Engineer: The target is a Panacea domain-containing protein from Cyanophyceae, possibly one domain of it: MTTITTVTTASQLADYYIRFANDVGSYLSNHKLQKLLYYAQAWYLAFEDTPLFDEDFEAWVHGPTIPALFYEYKEQFDWKPILKEV

The starting binder is a nanobody, with each chain numbered sequentially: QVQLVESGGGLVQAGGSLRLSCAASGSISDYGVFGWYRQAPGKERELVAAILSDGPSMYADSVKGRFTISRDNAKNTVYLQMNSLKPEDTAVYYCNFKDLSGYRFYGGYKEYWGKGTPVTVSS

Structure prediction before any mutation:
């Protein structure tokens, strides 16, 4: 049995960001999503001294990236918006 | 192995300025957050300013407009320019780095602290 030790997961936060953006008529690309997740984790760590989620970033050419999450949306090109119902 | 070394602290009159430096030695990732924290006697340590590897910065309300954090990526050095200093800014200032890339799954980051540099602001 595994105990969850963080407030959320990167996947859950990504879903929240995508749905929020779409609800207000805005759209996120895969790269923009990754940058928002990076900012959320970094600022949460700075203020709370504990990670917001457990997933690790890798140093990719286009910036810090969580690989599993990037590939979840890879069928949408980096410049193409990710759309989800609210 | 990463070591953080602060410098630039000292005694300064109210209204004056100091510039703190934090030099990182060893191999650090390009992704993470540098932070300046401070702790005054009898108080809890508090975040003063933080900067990400790609430049965005944030500040505690108490220092906004007076302090500026900046980073020289070529030298792996972070600076805190402290202007319009007040006696309330008297504290030991610590540099911190939280590495968010390539770390083992536990915690999602690796953390480093400097030993601190004292700053005293006289009235």
């Amino acid at each position: 049995m595994t105990t969850i030790t963080t407030v959320t997961t990167a996947s859950q936060l990504a879903d929240y960001y995508i749905r929020f953006a779409n609800d207000v008529g805005s759209y996120l690309s895969n790269h923009k999503l990754q940058k928002l997740l990076y900012y959320a984790q970094a600022w949460y760590l700075a203020f709370e001294d504990t990670p917001l989620f457990d997933e690790d970033f890798e140093a990719w050419v286009h910036g810090p990236t969580i690989p599993a999450l990037f590939y979840e949306y890879k069928e949408q090109f980096d410049w193409k918006p990710i759309l989800k119902e609210v | 192995q990463v070591q953080l070394v602060e410098s630039g602290g000292g005694l300064v009159q109210a209204g004056g300025s100091l510039r703190l430096s934090c030099a990182a030695s060893g191999s650090i990732s390009d992704y993470g957050v540098f932070g300046w924290y401070r702790q005054a006697p009898g108080k809890e340590r508090e975040l003063v300013a933080a900067i990400l590897s790609d430049g965005p910065s944030m500040y505690a309300d108490s220092v906004k407009g007076r302090f500026t954090i900046s980073r020289d990526n070529a030298k792996n050095t972070v600076y805190l320019q402290m202007n319009s200093l007040k006696p309330e800014d008297t504290a030991v200032y610590y540099c911190n780095f939280k590495d968010l890339s390539g770390y083992r799954f536990y915690g999602g980051y690796k953390e480093y602290w400097g030993k601190g540099t004292p700053v005293t602001v006289s009235s």

Where does it sit?

Analyst: On the target's helix from Tyr38 to Phe47 and the loop that follows. All structures and binding outcomes here are computed, not measured.

Engineer: Would a design with G32K, A50K and F105L be preferred over the parent, our best so far?

Analyst: No, it is predicted to bind far worse. In the parent, Gly32's backbone hydrogen-bonds to target Tyr38, Ala50 rests against target Trp43, and Phe105 has no consistent partner. Lysines may crowd those small sites, but the design has no reliable pose and no edit is isolated.

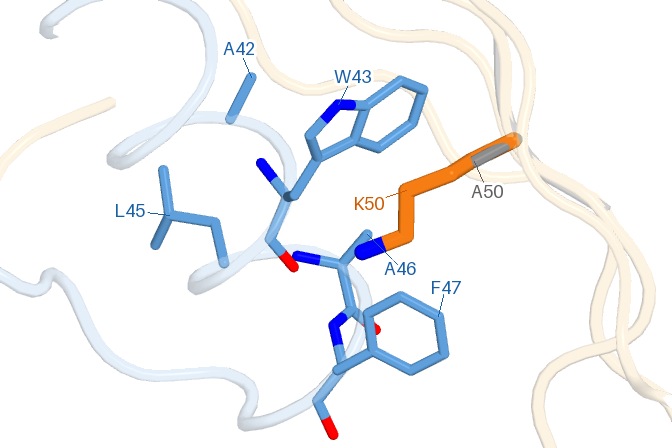
A50K overlaid on the parent's pose near target Trp43 and Phe47, with the old side chain gray, the new orange and the target blue. In every panel, a dashed line is a polar contact in that particular model; only those that persist from model to model count as bonds in the text.

Engineer: Is it fair to say L100W outperforms the parent?

Analyst: No, it is predicted to underperform. Binder Leu100 nestles among target Gln41, Ala42, Leu45 and Phe57, sharing a backbone hydrogen bond with the last. Tryptophan may be too bulky there, though its placement is uncertain.

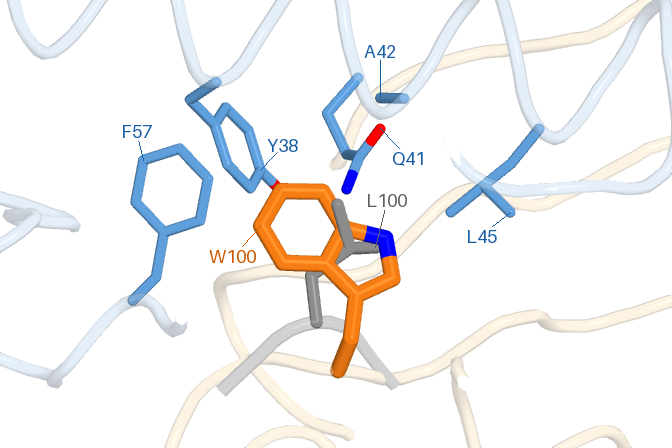
L100W among target Tyr38, Gln41, Ala42, Leu45 and Phe57.

Engineer: Does M58N reduce predicted affinity?

Analyst: No, predicted affinity rises, and this becomes the parent. Binder Asn58 lies against target Trp43 and Phe47 just as methionine does, while binder Arg45 loses its salt bridge to target Asp49. The contacts don't explain the gain.

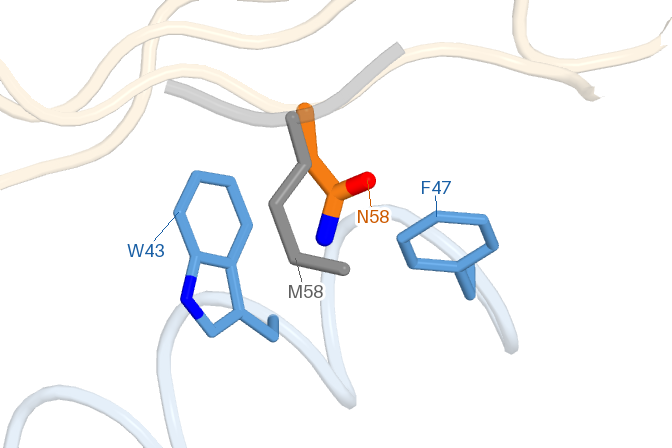
M58N beside target Trp43 and Phe47.

Engineer: Any benefit from P56S with L100A?

Analyst: None; the pair is a predicted liability. The parent's Pro56 only grazes target Tyr39 and Trp43, whereas its Leu100 sits snugly against the helix. Alanine may leave a hollow, but the pose is uncertain and either edit could be responsible.

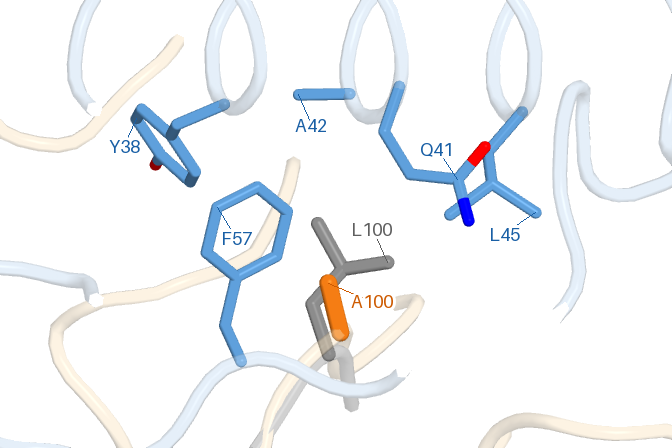
L100A among target Tyr38, Gln41, Ala42, Leu45 and Phe57.

Engineer: What happens with Y31I, S57T and E111K?

Analyst: Modelled binding improves, and all three carry forward. Binder Ile31 keeps target Tyr38, Ala59 and Pro64, trading Gly63 for Phe57 and Glu58. Binder Lys111 replaces a like-charge encounter with a salt bridge to target Asp49, which also gains hydrogen bonds from binder Tyr109. Binder position 57 still just brushes target Trp43. Branched packing and charge pairing both plausibly help.

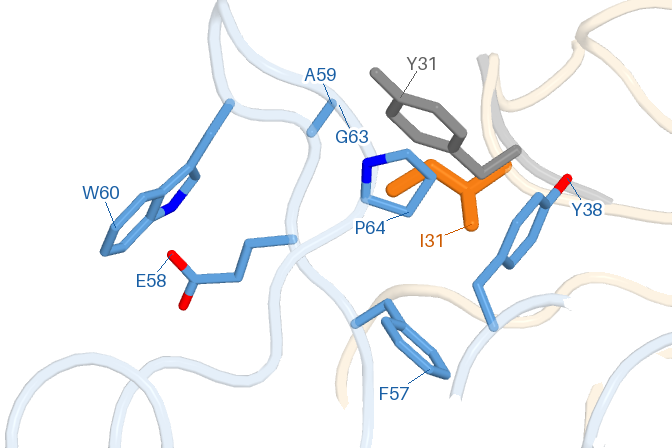
Y31I near target Tyr38, Phe57, Glu58, Ala59 and Pro64.

Engineer: Does T57P outperform this parent?

Analyst: No, it is predicted to fall far short. Binder Thr57 hardly meets target Trp43, so lost contact explains little. Proline may distort the CDR2 backbone, though there is no dependable pose to check.

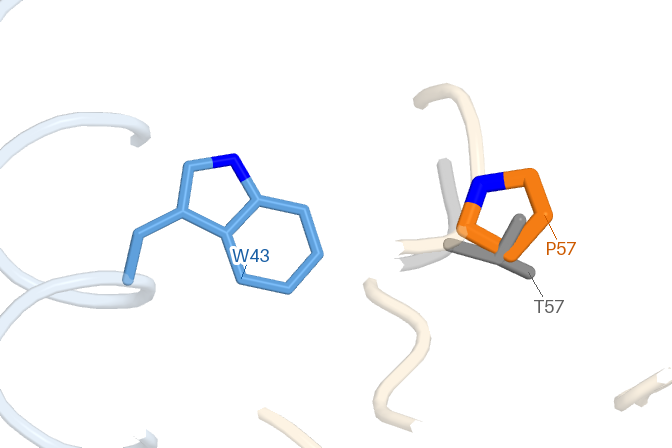
T57P beside target Trp43.

Engineer: Does I31G reduce expected affinity?

Analyst: Yes, expected affinity drops sharply. Binder Ile31 spans target Tyr38 and the loop, while glycine merely skims Tyr38. Binder Leu100 also loses its packing against target Phe57. This patch appears to need a side chain filling it.

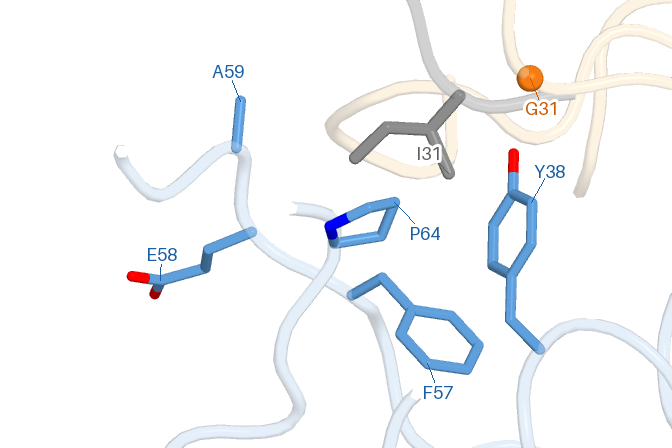
I31G near target Tyr38, Phe57, Ala59 and Pro64.

Engineer: Any benefit from S53F, P56Q and G107I?

Analyst: No predicted benefit or harm, so the parent stays. Binder Phe53 turns a faint touch on target Tyr38 into packing with Tyr38 and Pro64, and binder Gln56 adds a hydrogen bond to target Tyr39. Binder position 107 loses a marginal contact with target Ile4. Extra contacts need not mean a better design.

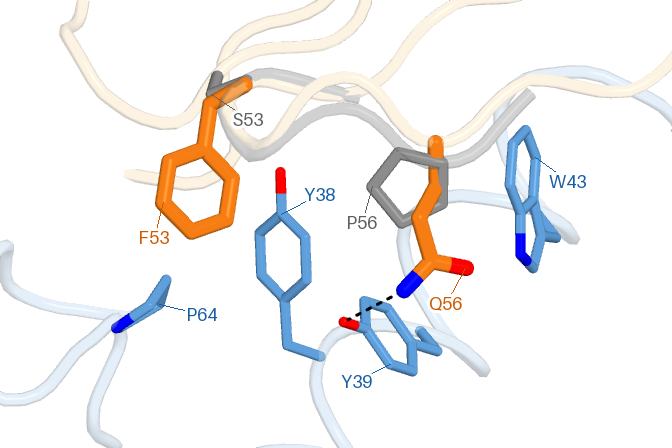
P56Q and S53F near target Tyr38, Tyr39, Trp43 and Pro64.

Engineer: What happens when the binder carries L52F and Y106D?

Analyst: Predicted binding deteriorates greatly, leaving no trustworthy pose. The parent's Leu52 fits among target Tyr39, Ala42 and Trp43, while its Tyr106 has no lasting contact. A rigid ring might crowd the helix, but the aspartate could also matter.

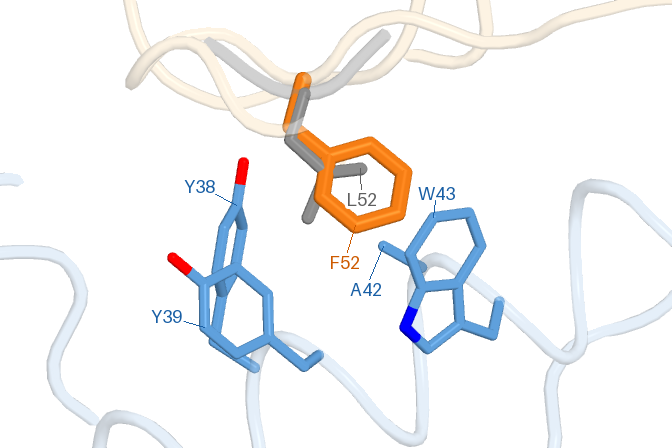
L52F against target Tyr38, Tyr39, Ala42 and Trp43.

Engineer: Would G107D be preferred over the parent?

Analyst: No, neither is predicted to bind better, so it is dropped. Binder Gly107 scarcely reaches target Ile4, and aspartate finds no regular partner, suggesting a tolerant, peripheral position.

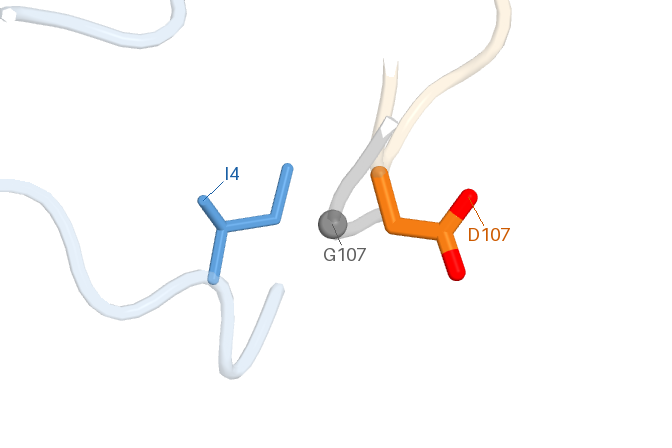
G107D near target Ile4.

Engineer: Does Y103V with K110Y outperform the parent?

Analyst: Yes, it is predicted to, and it becomes the parent. Binder Tyr103 only grazes target Asp56; valine packs against target Pro51 and Asp54, and its backbone hydrogen-bonds to Asp56. Binder position 110, previously unengaged, now covers target Leu45 and Pro51 as binder Tyr109 leaves Leu45. Together the edits may shield this nonpolar patch better.

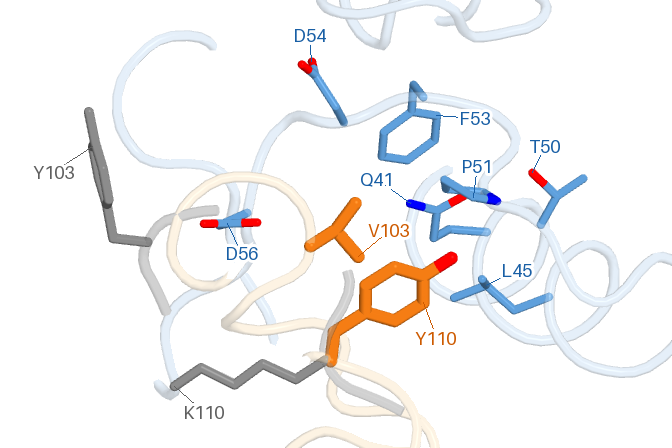
Y103V and K110Y near target Leu45, Pro51, Asp54 and Asp56, with the old binder overlaid on the new pose.

Engineer: Do I31L, D54F and Y110S reduce computed affinity?

Analyst: Yes, computed affinity decreases. Binder Leu31 keeps isoleucine's partners. Binder Phe54 swaps aspartate's hydrogen bonds to target Tyr38 and Tyr39 for packing, and binder Ser110 gives up target Leu45 and Pro51. Those losses are plausible causes, though neither is isolated.

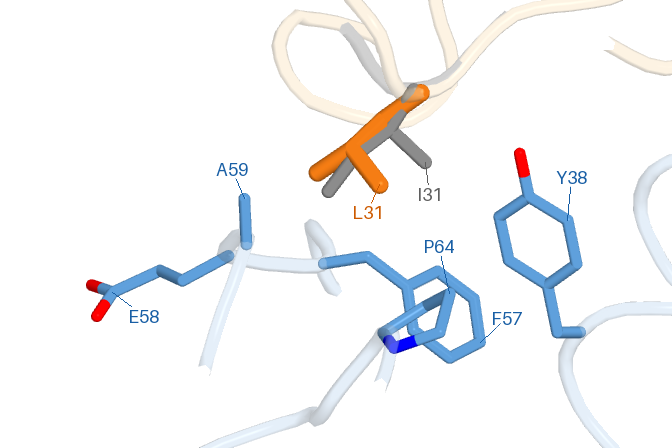
I31L near target Tyr38, Phe57, Ala59 and Pro64.

Engineer: Any benefit from N58L, K98Y and Y110E?

Analyst: None; they are a large predicted liability. Binder Leu58 retains target Trp43 and Phe47, but binder Tyr98 offers target Asp49 a hydrogen bond in place of a salt bridge. Binder Glu110 abandons target Leu45 and Pro51. A more negative binder probably suits this acidic loop poorly.

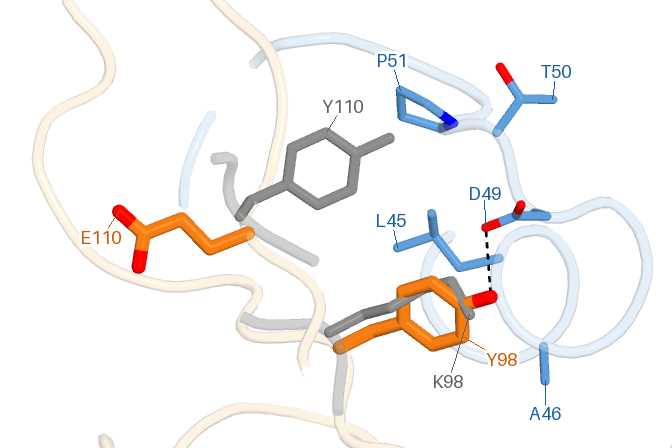
K98Y and Y110E near target Leu45, Asp49 and Pro51.

Engineer: What happens with I31Y, N58R and V103Y?

Analyst: Modelled binding becomes much worse. Binder Tyr31 misses target Phe57 and Glu58, and binder Tyr103 loses target Pro51, Asp54 and the hydrogen bond to Asp56. Binder Arg58 keeps asparagine's neighbours. The restored tyrosines may fit the loop less closely than branched side chains.

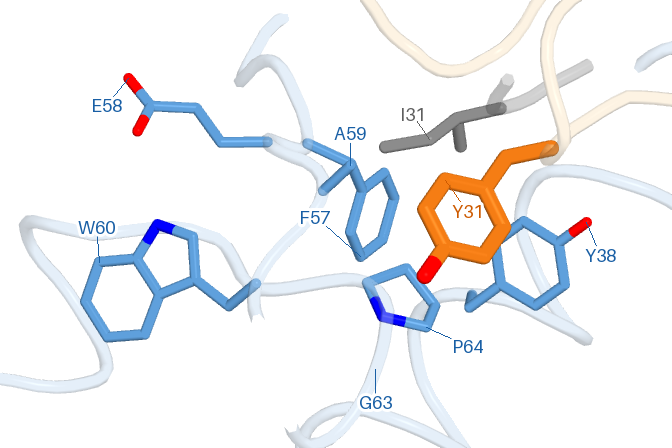
I31Y near target Tyr38, Phe57, Glu58, Gly63 and Pro64.

Engineer: Would I31G be preferred on the current parent?

Analyst: No, the parent is predicted to bind far better. Glycine again keeps only a trace of contact with target Tyr38, and binder Leu100 loses its backbone hydrogen bond to target Phe57. Binder Ile31 may therefore also steady CDR3.

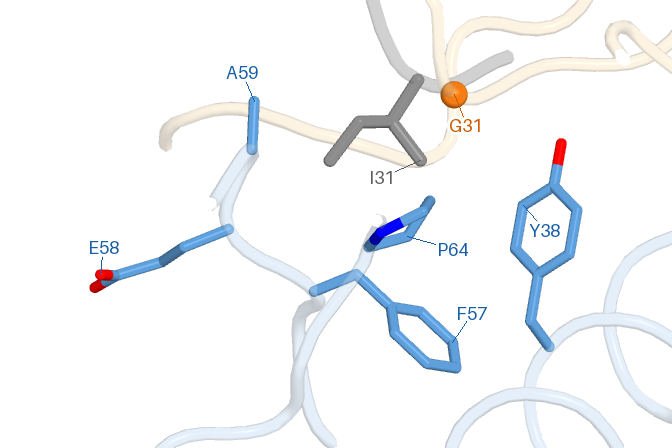
I31G beside target Tyr38, Phe57, Glu58, Ala59 and Pro64.

Engineer: Does a design with A50S, L100Y and V103G outperform the parent?

Analyst: No, it is predicted to underperform badly, and its pose is unresolved. The parent's Ala50 only brushes target Trp43 and Ala46, but its Leu100 and Val103 are well packed. Tyrosine may overfill the space by target Ala42, while glycine may uncover target Pro51.

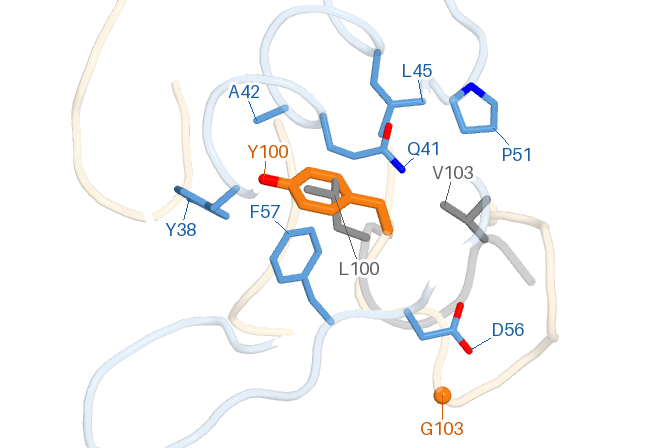
L100Y and V103G near target Ala42, Leu45, Pro51, Asp56 and Phe57.

Engineer: Do I31Y, T57S and V103Y reduce predicted affinity?

Analyst: Yes, predicted affinity falls steeply. Binder Tyr31 again misses target Phe57 and Glu58. Binder Tyr103 keeps the backbone hydrogen bond to target Asp56 but loses valine's packing, and binder position 57 stays marginal. The recurring tyrosine pair is the likely cause.

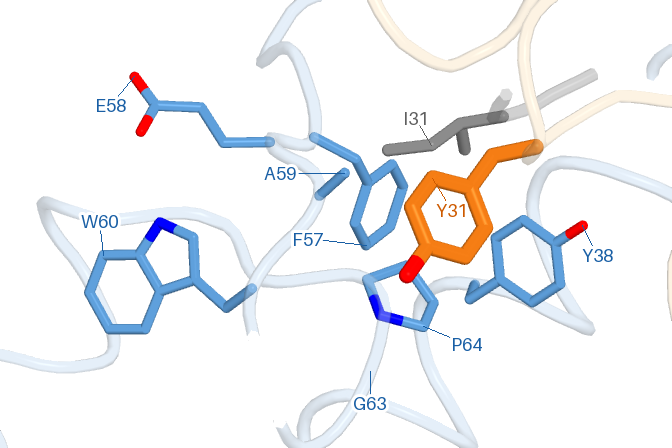
I31Y beside target Tyr38, Phe57, Glu58, Ala59 and Pro64.

Engineer: Any benefit from P56D?

Analyst: None; it is predicted to hurt. Binder Pro56 leans on target Tyr39 and Trp43, while aspartate keeps only Trp43. Binder Arg104 gains a salt bridge to target Asp56, but packing thins elsewhere. Aspartate may suit these rings poorly, since glutamine is tolerated here in an earlier combination.

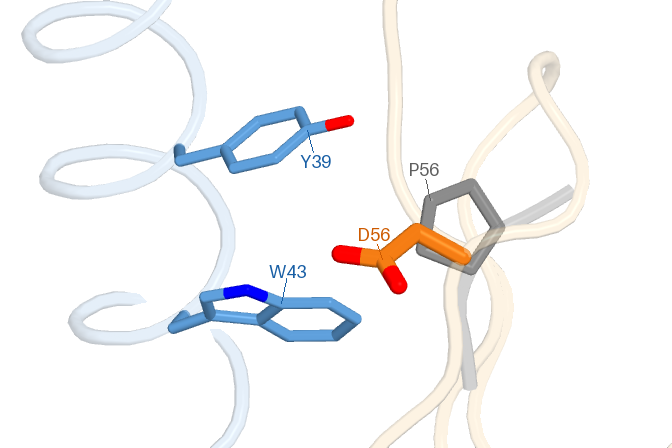
P56D beside target Tyr39 and Trp43.

Engineer: Which design is best overall?

Analyst: The one carrying Y31I, S57T, M58N, Y103V, K110Y and E111K. Its interface is modelled with confidence, and it is predicted to bind far better than the start: QVQLVESGGGLVQAGGSLRLSCAASGSISDIGVFGWYRQAPGKERELVAAILSDGPTNYADSVKGRFTISRDNAKNTVYLQMNSLKPEDTAVYYCNFKDLSGVRFYGGYYKYWGKGTPVTVSS

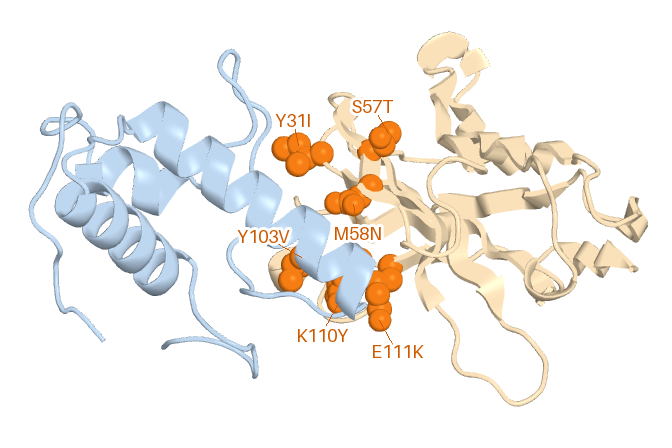
The final complex, with the target pale blue, the binder pale orange and changed side chains as orange spheres.

Engineer: What does this target want from a binder?

Analyst: The predictions favor medium-sized aliphatic side chains: binder Ile31 between target Tyr38 and the loop, binder Leu52 and Leu100 along the helix, and binder Val103 on target Pro51. They also favor binder Tyr110 over target Leu45 and Pro51, with binder Pro56 and Asn58 against the helix's aromatic rings. For polar pairing, binder Lys98 and Lys111 meet target Asp49, binder Asp54 hydrogen-bonds to target Tyr38 and Tyr39, and the CDR3 backbone engages target Asp56 and Phe57.

In the binder, they disfavor glycine at 31, aspartate at 56, proline at 57 and tryptophan at 100. Combined edits argue, less conclusively, against tyrosines at both 31 and 103, bulk at 32, 50 or 52, shrinking Leu100, and losing Lys98's charge or Tyr110's ring.